The target was an EthD domain-containing protein from leotiomyceta.

Target sequence: MVFRVYLLAVKAPGISLEEFKDQWDHHHVNMLKEIAGDAYPQNHYHRYPTQAKGPADTKYDGIGYLEFKDKAAFLKLREITETPENKTRLEAHDKTFLDVDKIQMCIVDEGQ

Starting minibinder sequence: SPKALDEEDLSPSDRRKLRAIRRVLARNPDIYEFAAELFGATSIEQAASPLLVAVNSLGEVEDAEEVTPEIVRKALRHVTASMA

Predicted structure:
């Protein structure tokens, strides 16, 4: 069963939305592709709300989507990103463009 | 599935942290469910092992007394961010 994850992200303080997008779309994605190899998600993209309208209390600067063939594939990526060397690289970069304390993960069901 | 750690192979500090992590998971089912999902764990013992690594990677916890539900949630958020 296809495993789908949405990530709700807030940019680090003091950077522009343009810089946040560049870091996530290019630098983080390139690092993740290098680290993951064949474990890279079968579908992976980001969306950036440039206008948020409504009475919402929280504004997210980015929405990540990862799609895997199954949960085992998701767990394989997680194992690879959590090796000591990979974790050090990823965390050091994450802090430069993400407010890591505000990230949220949504695992989603199929809907009609 | 992650393996439960053998406590004999851990420093005394890490043993105390591991036990503190187990208590947080036992007392906070929502945190356990998040960790179990993220690590593919089917028990508290299985989830606690990778959580010890994640908590130590924060560099914010010297003693087991500092292992709080908030610290465990923070560690899980850092694991999540790395895959984004």
């Amino acid at each position: 069963m296809v495993f789908r994850v949405y990530l709700l992200a807030v940019k680090a303080p003091g950077i522009s939305l343009e810089e946040f997008k560049d870091q996530w779309d290019h630098h983080h994605v390139n690092m993740l592709k290098e680290i993951a190899g064949d474990a890279y998600p079968q579908n992976h993209y980001h969306r950036y709300p440039t206008q948020a309208k409504g009475p919402a209390d929280t504004k997210y600067d980015g929405i990540g989507y990862l799609e895997f063939k199954d949960k085992a594939a998701f767990l394989k990526l997680r194992e690879i990103t959590e090796t000591p060397e990979n974790k050090t690289r990823l965390e050091a970069h994450d802090k430069t463009f993400l407010d890591v304390d505000k990230i949220q993960m949504c695992i989603v069901d199929e809907g009609q | 599935s992650p393996k439960a750690l053998d406590e004999e192979d851990l420093s005394p500090s890490d043993r105390r942290k591991l036990r503190a992590i187990r208590r947080v998971l036992a007392r906070n089912p929502d945190i356990y469910e998040f960790a179990a999902e993220l690590f593919g764990a089917t028990s508290i013992e299985q989830a606690a092992s990778p959580l010890l690594v994640a908590v130590n990677s924060l560099g914010e916890v010297e003693d087991a007394e500092e292992v709080t539900p908030e610290i465990v949630r923070k560690a899980l958020r850092h694991v999540t961010a790395s895959m984004a």

All structures and effects on binding were computed, and none was measured.

## Step 1: positions 34, 38 and 82

Three swaps were made in the starting binder: phenylalanine 34 to leucine, leucine 38 to tyrosine and serine 82 to asparagine. The predicted loss was large. In helix 2, Phe34 and Leu38 had rested against target Met105, while Ser82 in helix 4 had touched target Leu90. The variant could not be placed reliably on the target, and no single swap could be blamed.

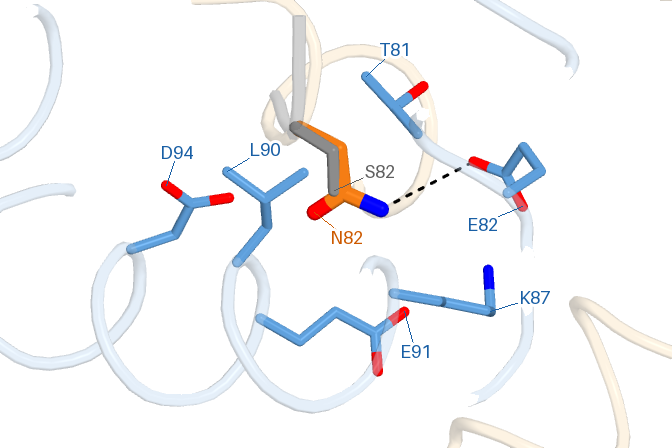
Serine 82 to asparagine, with the old side chain in gray, the new one in orange and target residues, including Lys87, Leu90 and Asp94, in blue. Only one of the repeated predictions is pictured each time, with dashes for its possible hydrogen bonds; the description keeps to bonds found in a majority of the models.

## Step 2: positions 34, 37 and 38

Swapping phenylalanine 34 to aspartate, glutamate 37 to aspartate and leucine 38 to glycine sharply reduced predicted binding and left the binding mode uncertain. Glu37 had formed a salt bridge with target Lys71, which a shorter acid might not reach. The other swaps removed hydrophobic side chains beside target Met105, and glycine may also have loosened the helix.

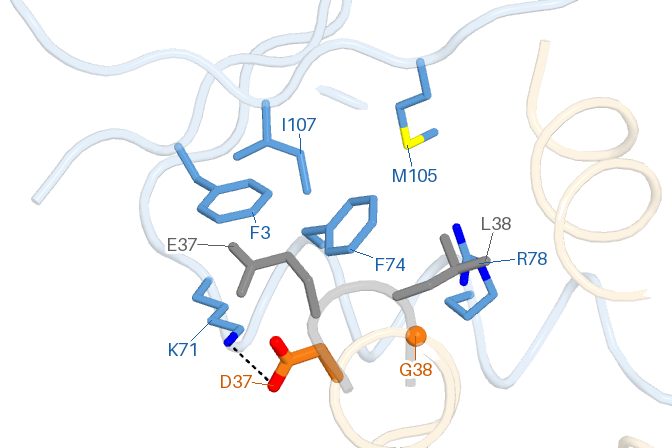
Glutamate 37 to aspartate and leucine 38 to glycine, near target Lys71, Arg78 and Met105.

## Step 3: position 78

Histidine 78 to arginine, in helix 4, left predicted binding essentially unchanged. Arginine kept the contact with target Val100 and added a salt bridge to target Asp101, perhaps gaining little because water competes for such charges. The swap was not kept.

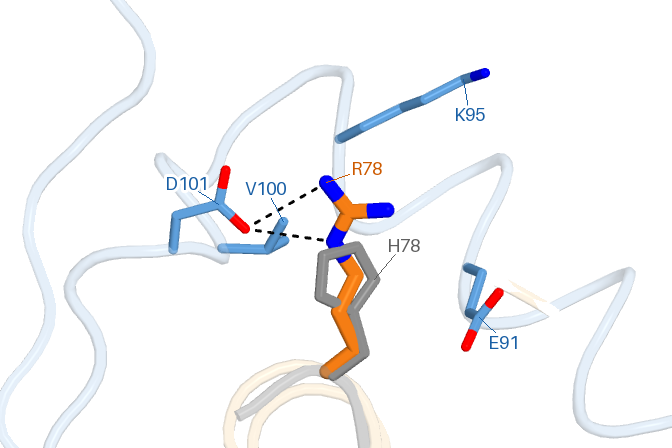
Histidine 78 to arginine, with target Glu91, Lys95, Val100 and Asp101.

## Step 4: position 46

Glutamine 46 to glutamate, in helix 3, was predicted to be tolerated, with no clear gain. Neither residue made a lasting contact with the target. A backbone hydrogen bond appeared between binder Ser82 and target Asp94, but the starting design remained the running best.

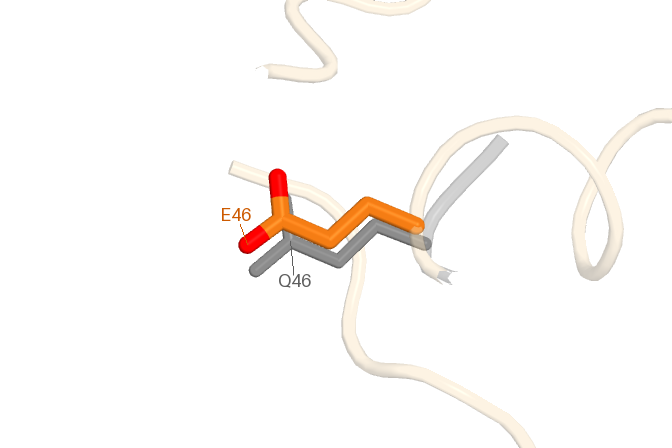
Glutamine 46 to glutamate, with no target residue near enough to be drawn.

## Step 5: position 83

With methionine 83 swapped to threonine, the design ranked worse. Met83, at the end of helix 4, had lain against target Phe74 and Arg78. The variant gave no dependable complex, but a short, polar side chain probably could not fill the space that methionine had occupied.

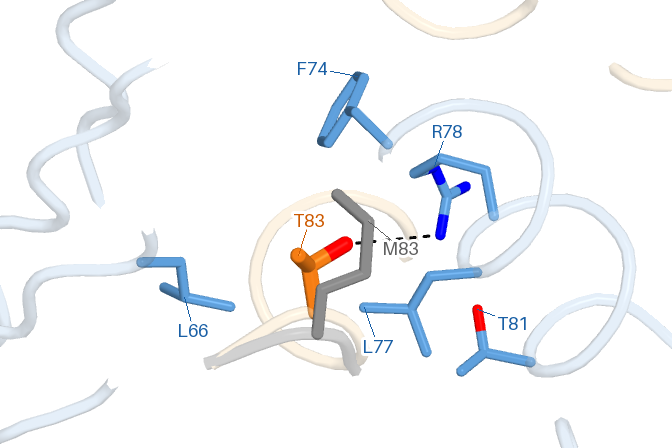
Methionine 83 to threonine, beside target Phe74, Leu77 and Arg78.

## Step 6: position 81

Alanine 81 to lysine was predicted to be severely damaging. The alanine methyl group in helix 4 had sat against target Val100. A long, charged side chain may have been too much for that small hydrophobic spot, although the variant's placement was too uncertain to show this.

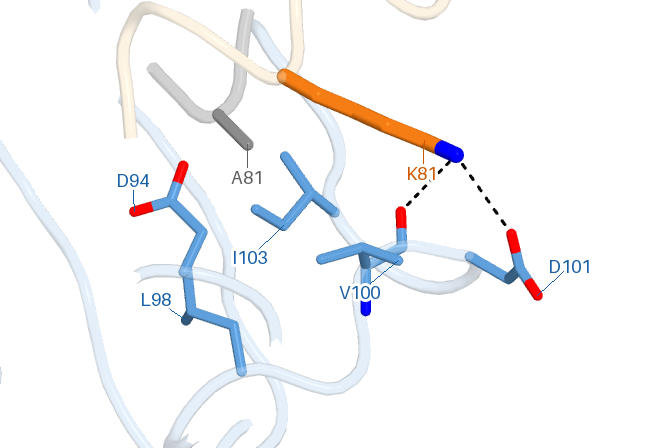
Alanine 81 to lysine, among target Leu98, Val100 and Ile103.

## Step 7: positions 34, 37 and 81

This step combined phenylalanine 34 to methionine, glutamate 37 to tryptophan and alanine 81 to histidine. The predicted effect was strongly negative, and no convincing complex emerged. Tryptophan could not replace the salt bridge to target Lys71, histidine added bulk near target Val100, and methionine lacked the ring that had met target Met105. Any of these could have contributed.

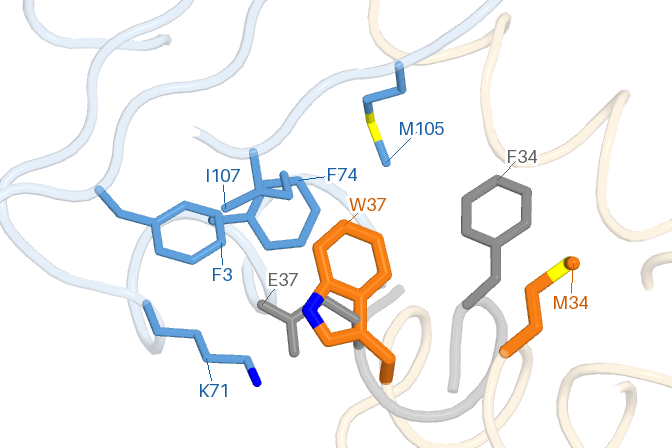
Glutamate 37 to tryptophan and phenylalanine 34 to methionine, near target Lys71, Met105 and Ile107.

## Step 8: position 83

Methionine 83 to arginine brought a large predicted loss, with no trustworthy bound arrangement. The swap put a positive charge where methionine had touched target Phe74 and the positively charged target Arg78. Together with the threonine result, this suggested a preference for a nonpolar side chain here.

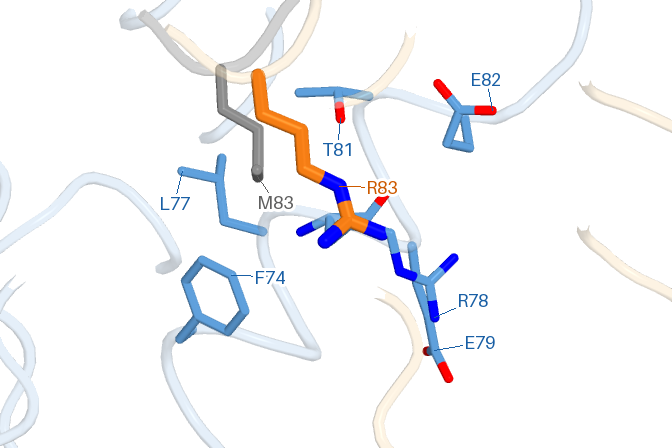
Methionine 83 to arginine, laid onto the earlier design's pose, with target Phe74, Leu77 and Arg78.

## Step 9: position 80

Threonine 80 to tyrosine, in helix 4, greatly improved predicted binding. Threonine had touched target Ile103 and Met105. Tyrosine kept those contacts, extended to target Leu7 and Gln104, and hydrogen-bonded to the backbone of target Ile103. Fuller coverage of this mostly hydrophobic surface was a likely reason for the gain. Elsewhere, binder Leu38 shifted from target Met105 to Phe74, and binder Ala81 lost touch with target Val100. This design became the running best.

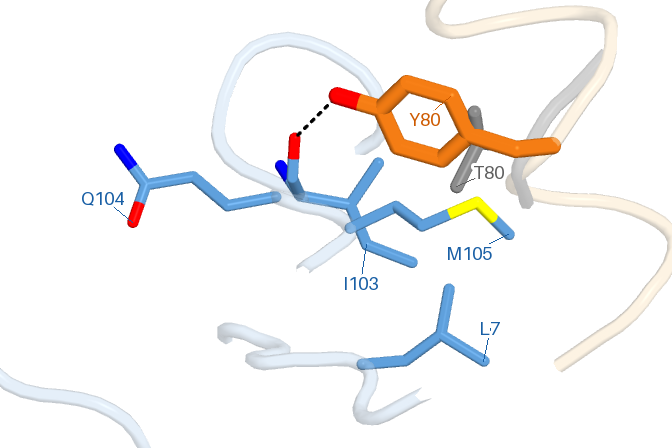
Threonine 80 to tyrosine, with target Leu7, Ile103, Gln104 and Met105.

## Step 10: positions 38, 79 and 80

Leucine 38 to phenylalanine, valine 79 to asparagine and tyrosine 80 to isoleucine together gave a predicted gain, and all were carried forward. Phe38 retained the contacts with target Phe74 and Arg78 while also reaching Met105. Where Val79 had leaned on target Arg78 and Glu82, Asn79 formed hydrogen bonds to target Glu82 and Lys87, a plausible match for those charged neighbours.

Ile80 gave up tyrosine's extra reach and hydrogen bond but remained a hydrophobic partner for target Ile103 and Met105. Binder Ala81 regained target Val100, and binder Ser82 gained backbone hydrogen bonds with target His28 and Asp94. The swaps' contributions could not be separated.

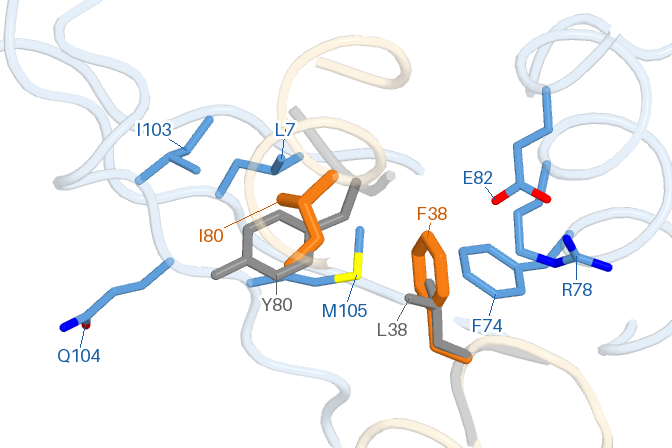
Leucine 38 to phenylalanine and tyrosine 80 to isoleucine, near target Phe74, Arg78, Ile103 and Met105.

## Step 11: positions 39, 54 and 79

The next variant carried phenylalanine 39 to tyrosine, alanine 54 to proline and asparagine 79 to valine. It ranked far worse. Tyr39 added a hydrogen bond to target Glu82, but Val79 lost those made by asparagine. Pro54 only grazed target Lys87 and may have distorted helix 3, where binder Ser57 lost its contact with that lysine. The bond between binder Ser82 and target His28 also disappeared.

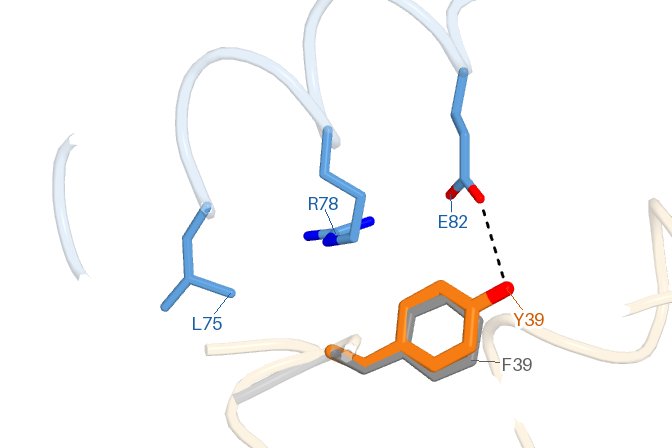
Phenylalanine 39 to tyrosine, beside target Leu75, Arg78 and Glu82.

## Step 12: positions 34, 39 and 82

After phenylalanine 34 to tyrosine, phenylalanine 39 to tryptophan and serine 82 to aspartate, predicted binding was greatly reduced and the complex was poorly defined. Ser82 had hydrogen-bonded to target Asp94, which would tend to repel another acid. The larger aromatics might also have fitted poorly where Phe34 had met target Met105 and Ile107, and Phe39 target Arg78.

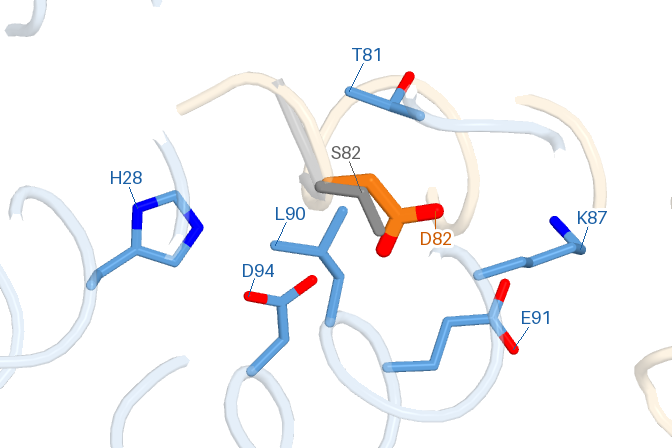
Serine 82 to aspartate, with target His28, Leu90, Glu91 and Asp94.

## Step 13: positions 77, 78 and 81

Arginine 77 to tryptophan, histidine 78 to tyrosine and alanine 81 to tyrosine had a strongly negative predicted effect. The original residues had lined the target loop carrying Val100, Asp101 and Ile103. Large rings may have crowded that loop, but there was no reliable structure in which to check.

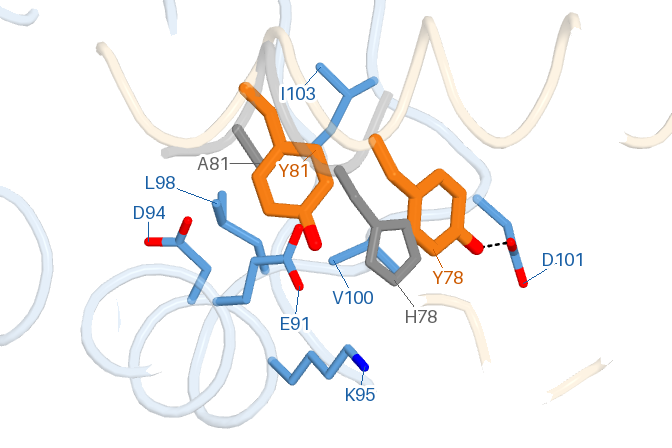
Alanine 81 to tyrosine and histidine 78 to tyrosine, near target Val100, Asp101 and Ile103.

## Step 14: position 82

Serine 82 to histidine was predicted to be advantageous and gave a new running best. His82 hydrogen-bonded to target Glu82 and Glu91, lay against target Lys87 and Leu90, and kept the backbone bond with target Asp94. Its ring appeared to suit the site by offering both packing surface and polar partners.

Binder His78 and Ser57 gained hydrogen bonds to target Glu91 and Lys87, respectively. The hydrogen bonds lost included those from binder position 82 to target His28, binder Phe38 to target Arg78, and binder Asn79 to target Glu82.

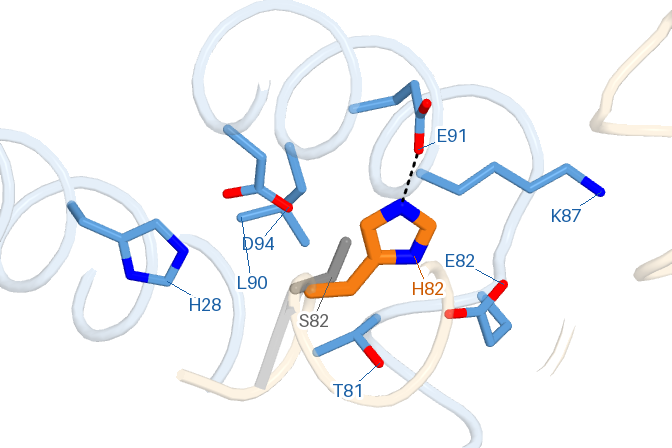
Serine 82 to histidine, among target Glu82, Lys87, Leu90, Glu91 and Asp94.

## Step 15: positions 78, 80 and 83

Combining histidine 78 to arginine, isoleucine 80 to leucine and methionine 83 to tryptophan produced a large predicted loss and no credible binding mode. Met83 had fitted among target Phe74, Leu77 and Arg78, where tryptophan may have been too bulky. The other swaps also changed interface residues, so the cause remained open.

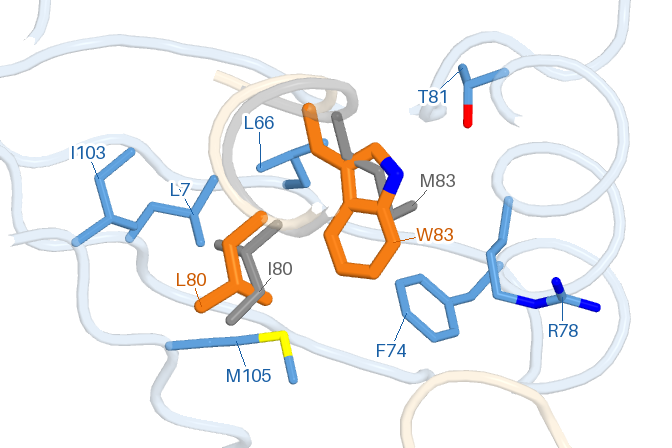
Methionine 83 to tryptophan and isoleucine 80 to leucine, with target Phe74, Arg78, Ile103 and Met105.

## Step 16: position 78

Histidine 78 to arginine, tried alone on the running best, ranked worse. Arginine replaced the hydrogen bond to target Glu91 with salt bridges to target Glu91 and Asp101, and binder Phe38 recovered its backbone bond. However, binder Arg77 lost target Ile103, binder His82 lost its backbone bond with target Asp94, and binder Ala84 no longer rested on target Trp24. The swap had been neutral in step 3, so it may have disturbed a seating of helix 4 that the later swaps had established.

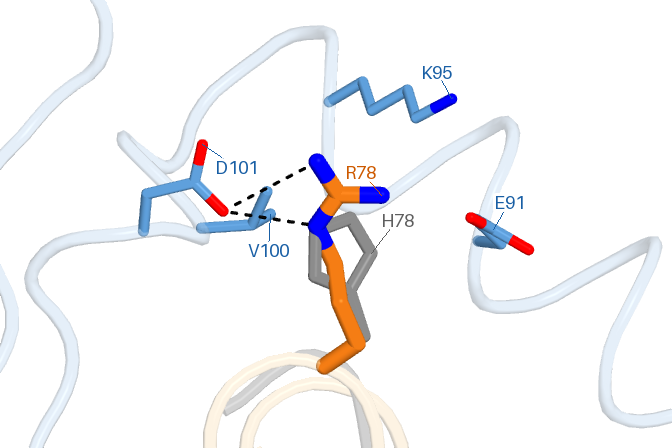
Histidine 78 to arginine, beside target Glu91, Val100 and Asp101.

## Step 17: position 39

The predicted effect of phenylalanine 39 to tyrosine was about neutral, and the swap was not kept. Either ring lay against target Arg78, and the return of binder Phe38's backbone bond to that residue brought no clear benefit. This hinted that the loss in step 11 came from the proline or valine, although the background now differed.

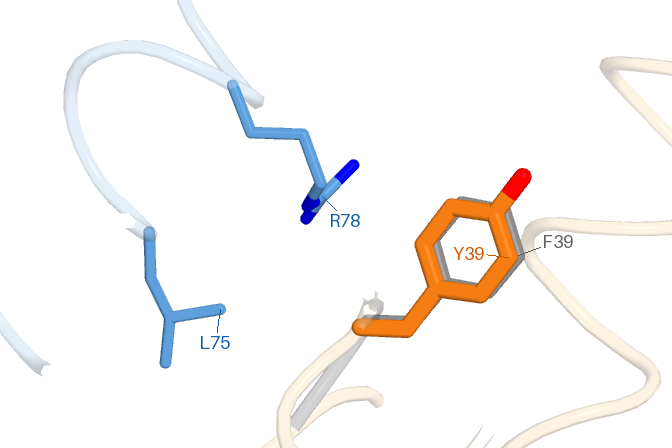
Phenylalanine 39 to tyrosine, with target Leu75 and Arg78.

## Step 18: positions 37, 81 and 84

Glutamate 37 to aspartate, alanine 81 to lysine and alanine 84 to leucine were together predicted to be highly damaging, and the binder's position was unresolved. Lys81 had already caused a large predicted loss alone. Asp37 may also have fallen short of target Lys71, and leucine may have displaced the binder's terminal backbone from target Trp24 and His44.

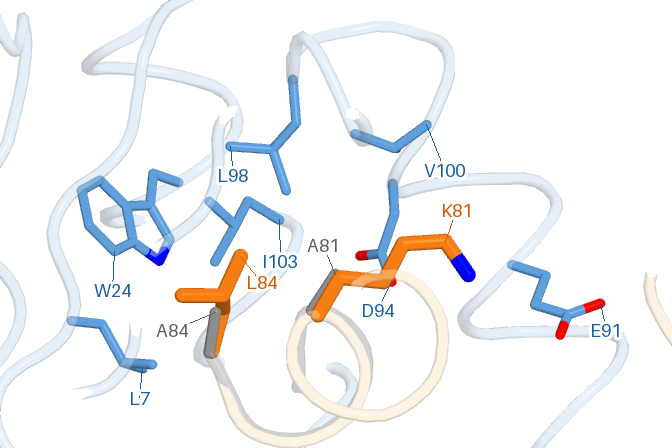
Alanine 84 to leucine and alanine 81 to lysine, near target Trp24, Leu98 and Val100.

## The overall best design

The design from step 14 was the overall best and ranked far better than the start. Its net changes were leucine 38 to phenylalanine, valine 79 to asparagine, threonine 80 to isoleucine and serine 82 to histidine, and its interface was predicted with confidence.

Final sequence: SPKALDEEDLSPSDRRKLRAIRRVLARNPDIYEFAAEFFGATSIEQAASPLLVAVNSLGEVEDAEEVTPEIVRKALRHNIAHMA

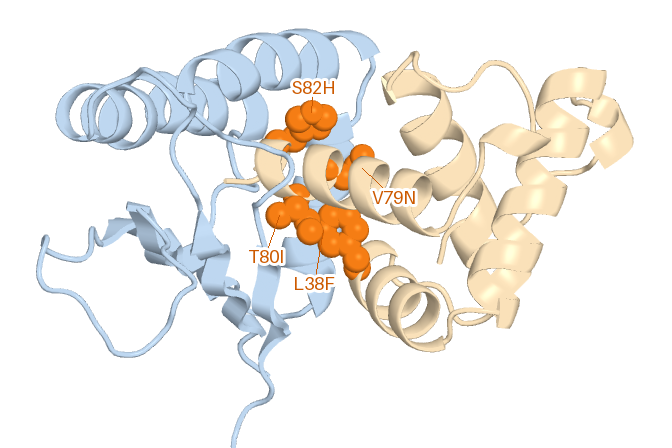
The whole final complex, with the target in pale blue, the binder in pale orange and side chains that differ from the start as orange spheres.

## What the target wanted from a binder

The predictions favored an interface carried by binder helix 4 and supported by helix 2. The clearest single gains came from a larger, more hydrophobic residue than threonine at position 80, against target Ile103 and Met105, and from histidine at 82, between target Glu82 and Glu91. Tyrosine 80 helped alone, whereas Ile80, Phe38 and the polar Asn79 were favored only as a set.

The best-ranked binder kept a flexible, nonpolar Met83 by target Phe74, a small Ala81 by target Val100, His78 by target Glu91, and the Ala84 backbone against target Trp24 and His44. Its helix 2 offered aromatic rings at 34, 38 and 39 and Glu37 for target Lys71, although of these only position 39 was tested alone.

The predictions disfavored lysine at binder position 81, threonine or arginine at 83 and, in the final background, arginine at 78 despite its added salt bridges. Combined swaps argued less directly against acids at 34 or 82, bulky rings at 81 or 83, and glycine or proline within the helices.